# Substitutions in a Minibinder Against a Brachyspira TPR Domain-Containing Protein

The target is a TPR domain-containing protein from Brachyspira.

Target sequence: MIELERYFNIYGDATKALRECNYENASFLFNILLSFFEEDKESIKDYEHLKEVLKKNIEACDILKNNNI

Starting binder sequence: PLTKLEALKKIKKILGEILEKIKKKYSKKIINLIEAVAKAMQNPEHDEIAKEIFDYLEKNYPDNALEYFLDAVLWSLYLELKEAIKKLEQ

Folding the sequences together gives this model.
């Protein structure tokens, strides 16, 4: 069974980090979501789609971090 | 190295391509739901709204709650970037 509460808690922190322009922390937090996602993969209905979604969010944060934006 | 505007436009393109896949994946009703959730996530009181959103999704769409939530996260970030680009181009 997926523990959705841990997902929304980390998402909230990641969004706060993005709004504070703390892109390193935002990327770190989205990687935590990805680790939760991988732990839950056998319970995830559309795994490949959601994995792509999370990876693109991480890529976005990494671009912002690497360009000092 | 990219300028700030160039970096934001690059990210907007990357997220936009996934957003177009999302819009093709679901019925219009579900797309409207995901968009509404994404707009709600832009609320400054995010933590309380996120819990209400999860509770709504689990109650009404128990098989897809995580899927719709994560799609809305991507859409919300896309909207943030769109606004940021608009402000820089003023």
């Amino acid at each position: 069974m997926i523990e959705l509460e841990r997902y929304f808690n980390i998402y909230g922190d990641a969004t706060k980090a993005l709004r504070e322009c703390n892109y390193e922390n935002a990327s770190f937090l989205f990687n935590i979501l990805l680790s939760f996602f991988e732990e839950d993969k056998e319970s995830i209905k559309d795994y490949e789609h959601l994995k792509e979604v999370l990876k693109k969010n991480i890529e976005a944060c990494d671009i912002l971090k690497n360009n000092n934006i | 190295p990219l300028t700030k505007l160039e970096a934001l436009k690059k990210i907007k393109k990357i997220l936009g391509e996934i957003l177009e896949k999302i819009k093709k994946k679901y019925s219009k009703k579900i797309i409207n739901l995901i968009e509404a959730v994404a707009k709600a996530m832009q609320n400054p009181e995010h933590d309380e709204i996120a819990k209400e959103i999860f509770d709504y999704l689990e109650k009404n769409y128990p098989d897809n709650a995580l899927e719709y939530f994560l799609d809305a996260v991507l859409w919300s970030l896309y909207l943030e970037l769109k606004e940021a680009i608009k402000k820089l181009e003023q």

All structures and outcomes described here are computed predictions, and none has been measured.

## 1. A to G at position 7

In the starting design, which serves as the reference until a candidate outranks it, A7 lies in helix 1 against target I69. The predicted effect of glycine on binding is unfavorable. No reliable pose emerges, but losing the methyl group plausibly removes a nonpolar contact and makes the helix less stable.

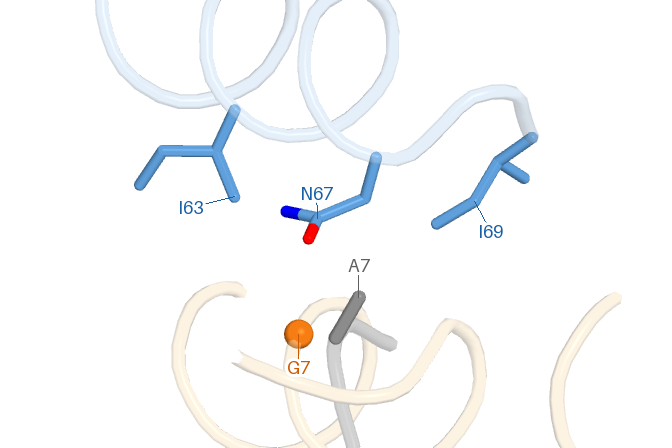
A to G at position 7 near target I63, N67 and I69, with the old side chain in gray, the new in orange and target residues in blue. In every panel, a dashed line is a polar contact in that particular model; only those that persist from model to model count as bonds in the text.

## 2. K to L at position 25 and Q to N at position 42

Binder K25, in helix 1, forms a salt bridge with target D46 and touches H49, while Q42 in helix 2 has no lasting partner. Predicted binding under the pair is severely impaired. The complex cannot be modelled with confidence. Loss of the salt bridge is the likelier cause, although neither substitution is tested alone.

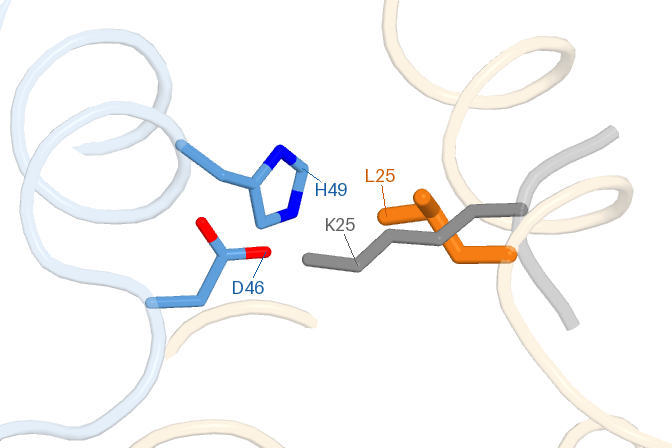
K to L at position 25, with target D46 and H49.

## 3. I to E at position 18

Binder I18, in helix 1, rests against target E52 and K56. With glutamate installed, the candidate is expected to prove an inferior binder. Its placement is uncertain. Isoleucine probably covers the hydrocarbon stems of these charged residues, whereas glutamate offers less nonpolar surface and may repel E52.

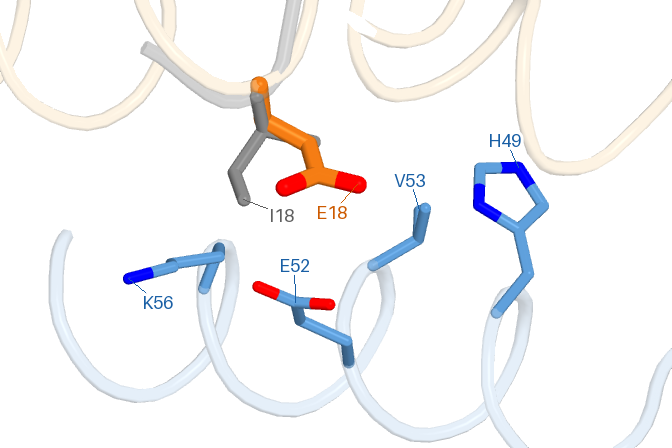
I to E at position 18, with target H49, E52, V53 and K56.

## 4. K to N at position 10

Binder K10, in helix 1, lies along target I63. One would expect the asparagine variant to bind more weakly than the reference. No dependable pose is available, but the short, polar asparagine presumably cannot replace the methylene chain that lysine lays against isoleucine.

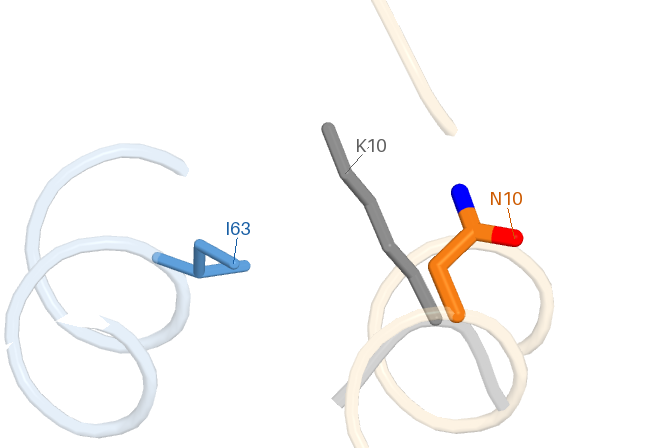
K to N at position 10, laid onto the reference pose beside target I63.

## 5. I to D at position 14

Binder I14, also in helix 1, contacts target K56 and E59. The substitution compromises predicted affinity, and the starting design remains the reference. D14 finds no stable partner, and binder L2, A7 and K10 lose their contacts with target N67, I69 and I63, though binder K4 and L8 gain others. Aspartate may be repelled by E59, and it is also a poor helix former.

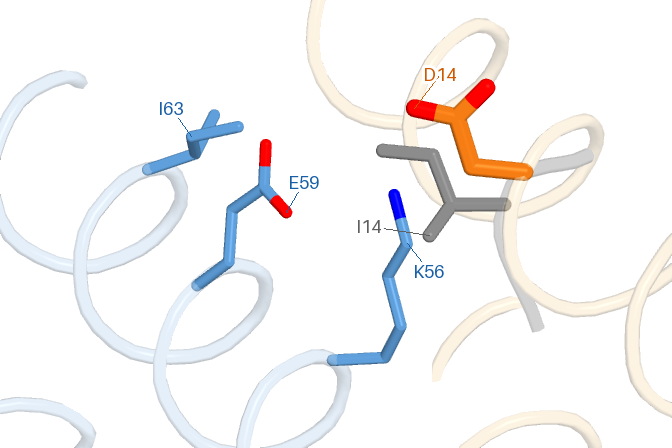
I to D at position 14, with target K56, E59 and I63.

## 6. L to F at position 77

Binder L77, in helix 4, only grazes target L18, N57 and A60. The computed effect of phenylalanine on binding is favorable, and this candidate becomes the reference. F77 settles against target L18, A60, C61 and L64. The larger ring appears to fill a hydrophobic recess that leucine leaves partly empty.

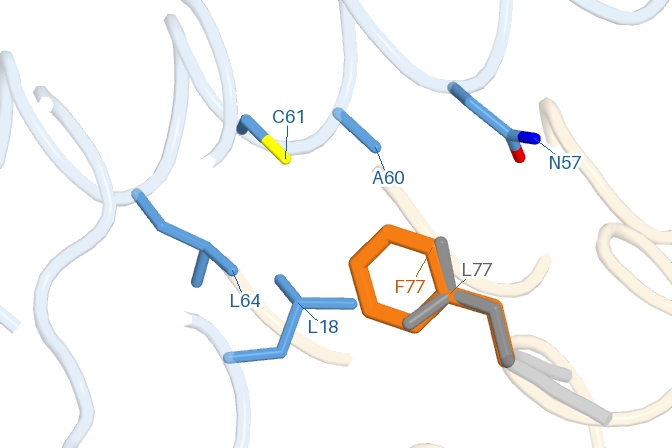
L to F at position 77, with target L18, N57, A60, C61 and L64.

## 7. T to W at position 3 and A to L at position 50

Binder T3, in the N-terminal loop, makes no consistent contact, while A50 in helix 3 meets target F8 and Y11. Modelled binding under these substitutions is greatly impaired. W3 reaches target N67, L50 keeps only F8, and binder I14 parts from target E59. Leucine may crowd the target's aromatic rings, but its effect cannot be separated from that of tryptophan.

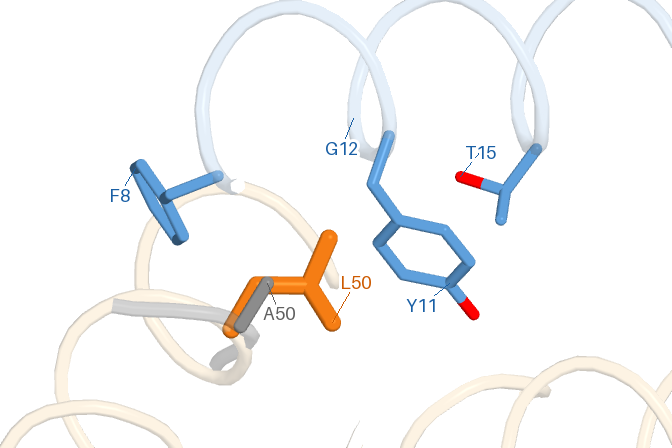
A to L at position 50, with target F8, Y11, G12 and T15.

## 8. I to N at position 22 and L to T at position 66

Binder I22 in helix 1 touches target H49, and L66 in helix 4 touches target Y7. With both replaced, the candidate is predicted to be a far inferior binder. It adopts no trustworthy pose. Each substitution makes a hydrophobic contact residue more polar and less suited to a helix, so either could be responsible.

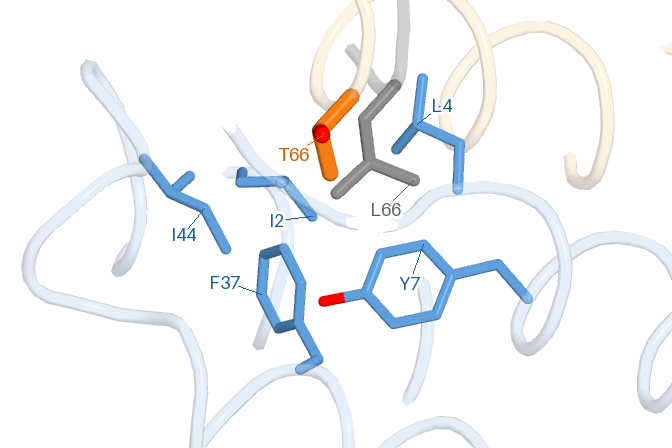
L to T at position 66, with target I2, L4, Y7, F37 and I44.

## 9. I to A at position 11

Binder I11, in helix 1, contacts target A60, I63 and L64. One would expect the alanine variant to bind much more tightly than the reference, which it now replaces, retaining F77.

A11 still meets A60 and L64. Elsewhere, binder D47 gains a salt bridge with target R19, binder L66 gains a backbone hydrogen bond to target Y11, and binder M41 moves from target Y11 to T15. These distant changes suggest that isoleucine props the proteins apart and that a smaller side chain lets the whole binder seat better.

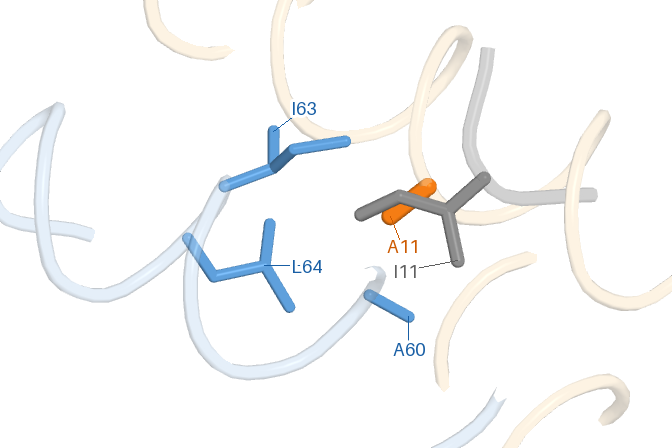
I to A at position 11, with target A60, I63 and L64.

## 10. N to E at position 64

Binder N64, in the loop before helix 4, hydrogen-bonds to target K45. The substitution leaves predicted affinity about the same and is not carried forward. E64 lies against K45 and forms a salt bridge with it. The added attraction may be offset by the cost of drawing charged groups away from water.

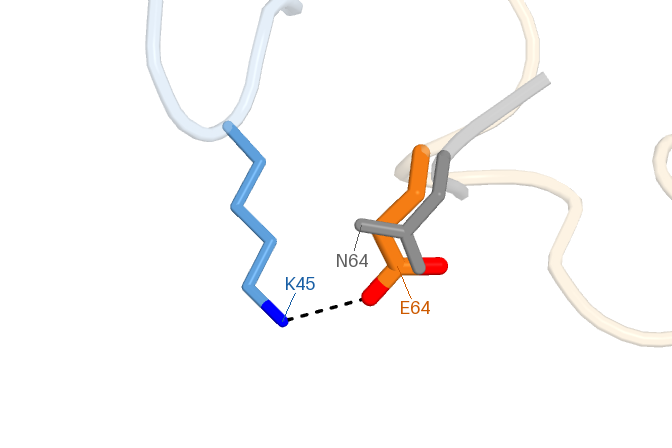
N to E at position 64, with target K45.

## 11. F to I at position 69 and F to L at position 77

In binder helix 4, F69 contacts target F8 and Y11, and F77 now contacts target L18, Y23, A60, C61 and L64. The predicted effect on binding of removing both rings is unfavorable. I69 retains only Y11, and L77 only L18. Candidate 6 suggests that the return to leucine explains at least some of the loss, while the share due to position 69 is unknown.

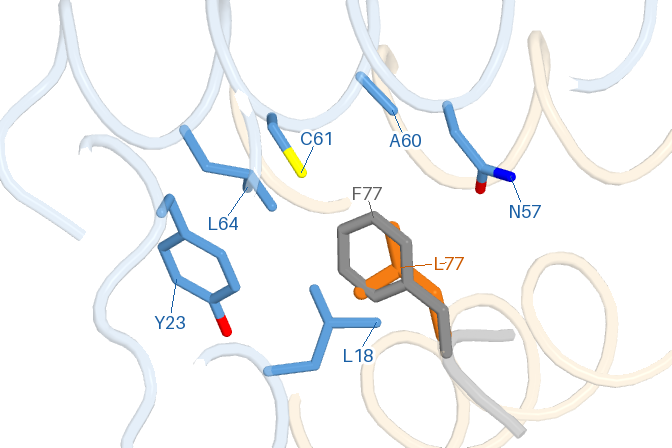
F to L at position 77, with target L18, Y23, N57, A60, C61 and L64.

## 12. L to V at position 74

Binder L74, in helix 4, spans target V53 and N57. Computed binding with valine is impaired. V74 keeps V53 but no longer reaches N57, and binder L70 loses its own contact with V53. The site probably needs the length of leucine, and the β-branched valine is also less comfortable in a helix.

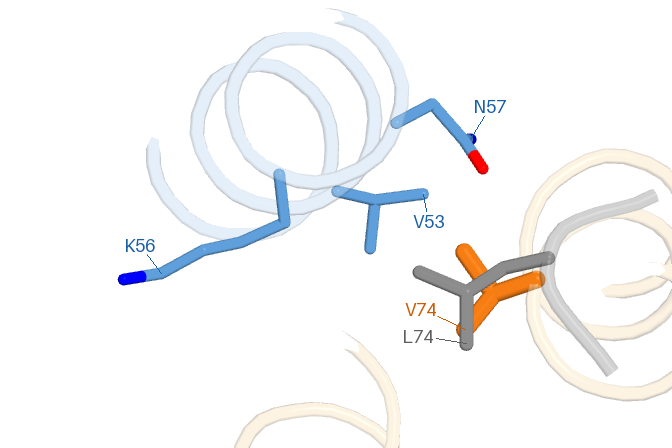
L to V at position 74, with target V53, K56 and N57.

## 13. A to L at position 11 and D to N at position 47

Binder A11 sits against target A60 and L64, and D47 in helix 3 pairs with target R19. With both substitutions installed, the candidate is expected to be a much poorer binder. Its pose is unresolved. Leucine restores the bulk removed in candidate 9, and neutral asparagine cannot form the salt bridge, so both may contribute.

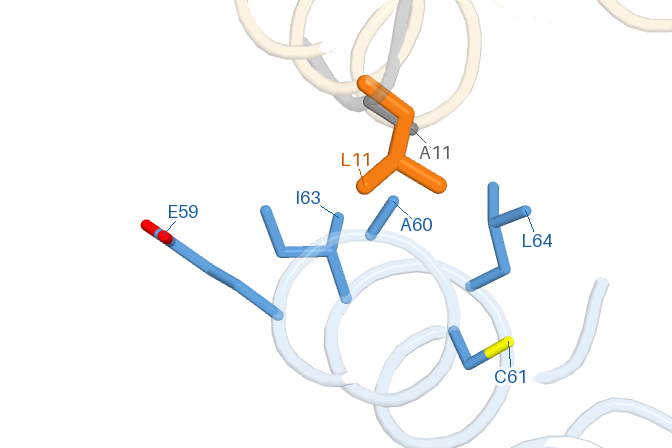
A to L at position 11, laid onto the reference pose beside target E59, A60, C61, I63 and L64.

## 14. L to F at position 81

Binder L81, in helix 4, makes only glancing contact with target Y23 and L64. One would expect the phenylalanine variant to bind more weakly than the reference. F81 engages target L18 and L64, but binder A7, M41 and P44 lose target N67, T15 and R19, respectively. Since binder F77 already occupies this patch, another ring may displace the binder.

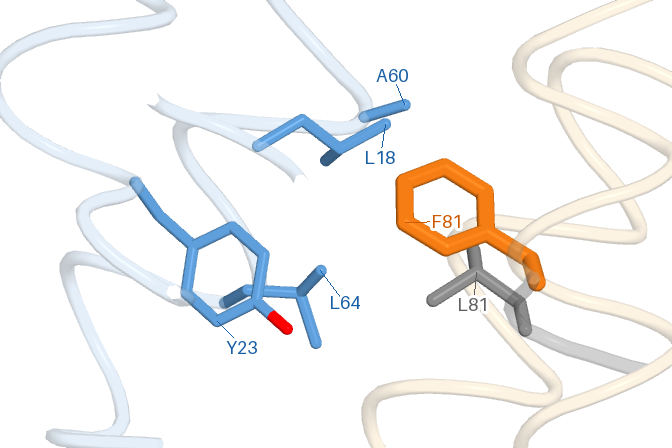
L to F at position 81, with target L18, Y23, A60 and L64.

## 15. L to F at position 15

Binder L15, in helix 1, touches target A60. The substitution lowers modelled affinity. F15 adds target K56 and N57, yet binder M41 and L70 separate from target T15 and V53, and binder L66 loses its hydrogen bond to target Y11. As at position 11, extra bulk facing A60 may disturb the fit elsewhere.

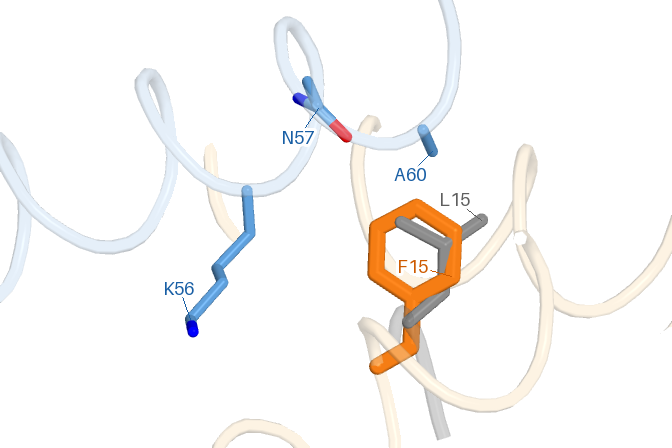
L to F at position 15, with target K56, N57 and A60.

## 16. A to Y at position 11 and L to W at position 70

Binder A11 faces target A60 and L64, while L70 in helix 4 lies among target Y11, L50, V53 and L54. The computed effect on binding is strongly unfavorable. The new tyrosine hydrogen-bonds to target N57, and W70 keeps target Y11 but exchanges its other partners for Y7, L33 and F37. The pose shifts, with binder A7 leaving target N67 and I69. Either ring, or both, may be too large for the earlier arrangement.

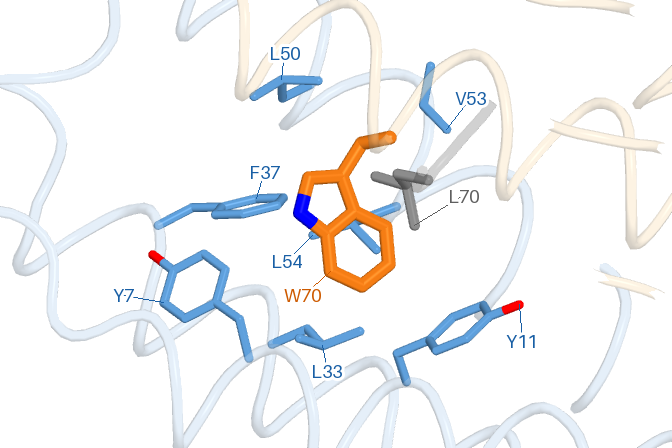
L to W at position 70, with target Y7, Y11, L33, F37, L50, V53 and L54.

## 17. K to Y at position 4 and I to K at position 18

In binder helix 1, K4 touches target I69, and I18 covers target E52, V53 and K56. The pair sharply compromises predicted affinity. Y4 trades I69 for a hydrogen bond to target Y23. K18 keeps its neighbors, adding a salt bridge with target E52 and a hydrogen bond to H49.

These gains do not explain the outcome. More relevant may be that binder A7 also loses target I69, and binder M41 loses target T15 and R19. Neither substitution is isolated, though candidate 3 likewise argues against charge at position 18.

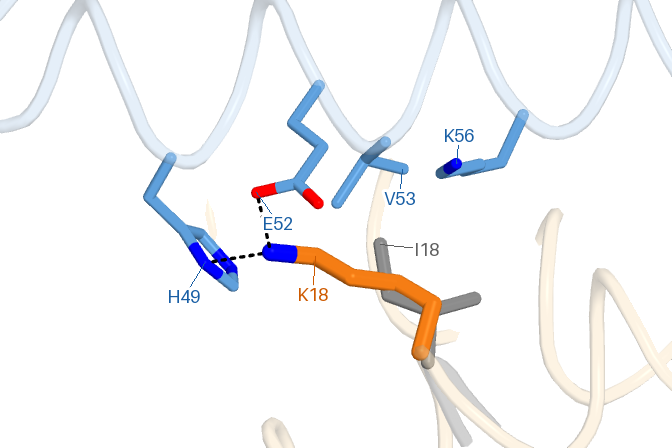
I to K at position 18, with target H49, E52, V53 and K56.

## 18. K to E at position 25

Binder K25 still pairs with target D46 and leans on H49. Predicted binding under the charge reversal is impaired, leaving candidate 9 as the reference. E25 holds neither partner and is probably repelled by D46. Together with candidate 2, this suggests that the site favors a positive charge.

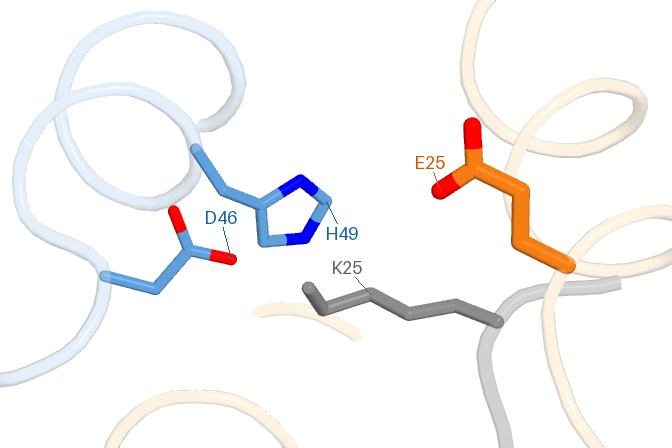
K to E at position 25, with target D46 and H49.

## 19. P to S at position 1 and L to N at position 70

The binder's terminal P1 only brushes target N67, while L70 contacts target Y11, L50, V53 and L54. With serine and asparagine installed, the candidate is predicted to be a superior binder and becomes the reference.

S1 remains marginal to the interface. N70 stays against target Y11 and L50, hydrogen-bonding to Y11 and to the backbone of L50. Binder E67 exchanges a close approach of like charges with target D46 for a hydrogen bond to its backbone. Asparagine plausibly suits this largely nonpolar site because its amide finds partners, but a contribution from serine cannot be excluded.

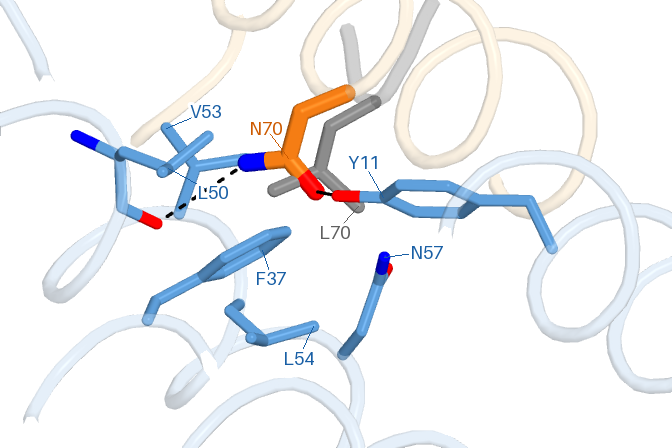
L to N at position 70, with target Y11, F37, L50, V53, L54 and N57.

## The final design and what the predictions favor

Candidate 19 ranks best overall, with predicted binding far better than that of the start and a confidently modelled interface. It carries P to S at position 1, I to A at position 11, L to N at position 70 and L to F at position 77.

Final binder sequence: SLTKLEALKKAKKILGEILEKIKKKYSKKIINLIEAVAKAMQNPEHDEIAKEIFDYLEKNYPDNALEYFNDAVLWSFYLELKEAIKKLEQ

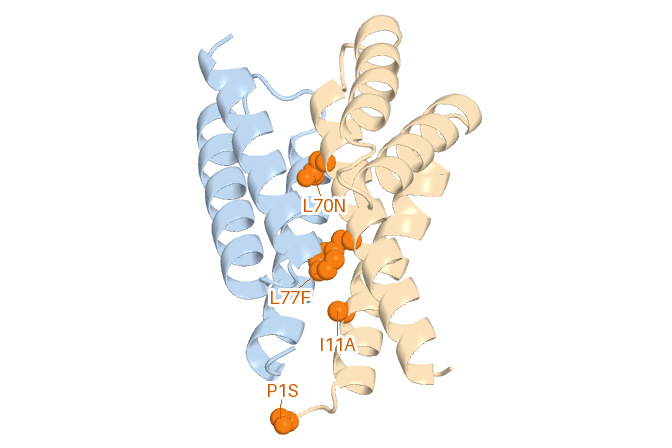
The final complex, with the target in pale blue, the binder in pale orange and side chains that differ from the start as orange spheres.

The predictions favor an interface carried mainly by binder helices 1 and 4. The clearest preferences lie around target A60 and L64, where the binder needs a small residue at position 11 and an aromatic ring at position 77. Nearby, leucine is preferred to phenylalanine at positions 15 and 81, and to valine at position 74.

Along the rest of helix 1, the models favor nonpolar contact from A7, the stem of K10, I14 and I18, even where the opposing target residues are charged. Position 25 needs a positive side chain facing target D46. Binder K21 pairs similarly with target E52, although it is never varied.

Around target F8, Y11 and L50, the favored design combines hydrophobic L66, F69 and V73 with the hydrogen-bonding amide of N70. It also keeps a small A50 and an acidic D47, the latter opposite target R19. These preferences are less certain, since they rest on paired substitutions or on contacts alone.

The predictions disfavor glycine at binder position 7, a short polar residue at position 10, acids at positions 14, 18 and 25, and added bulk at positions 11, 15 and 81, where extra local contact appears to come at the expense of the wider fit.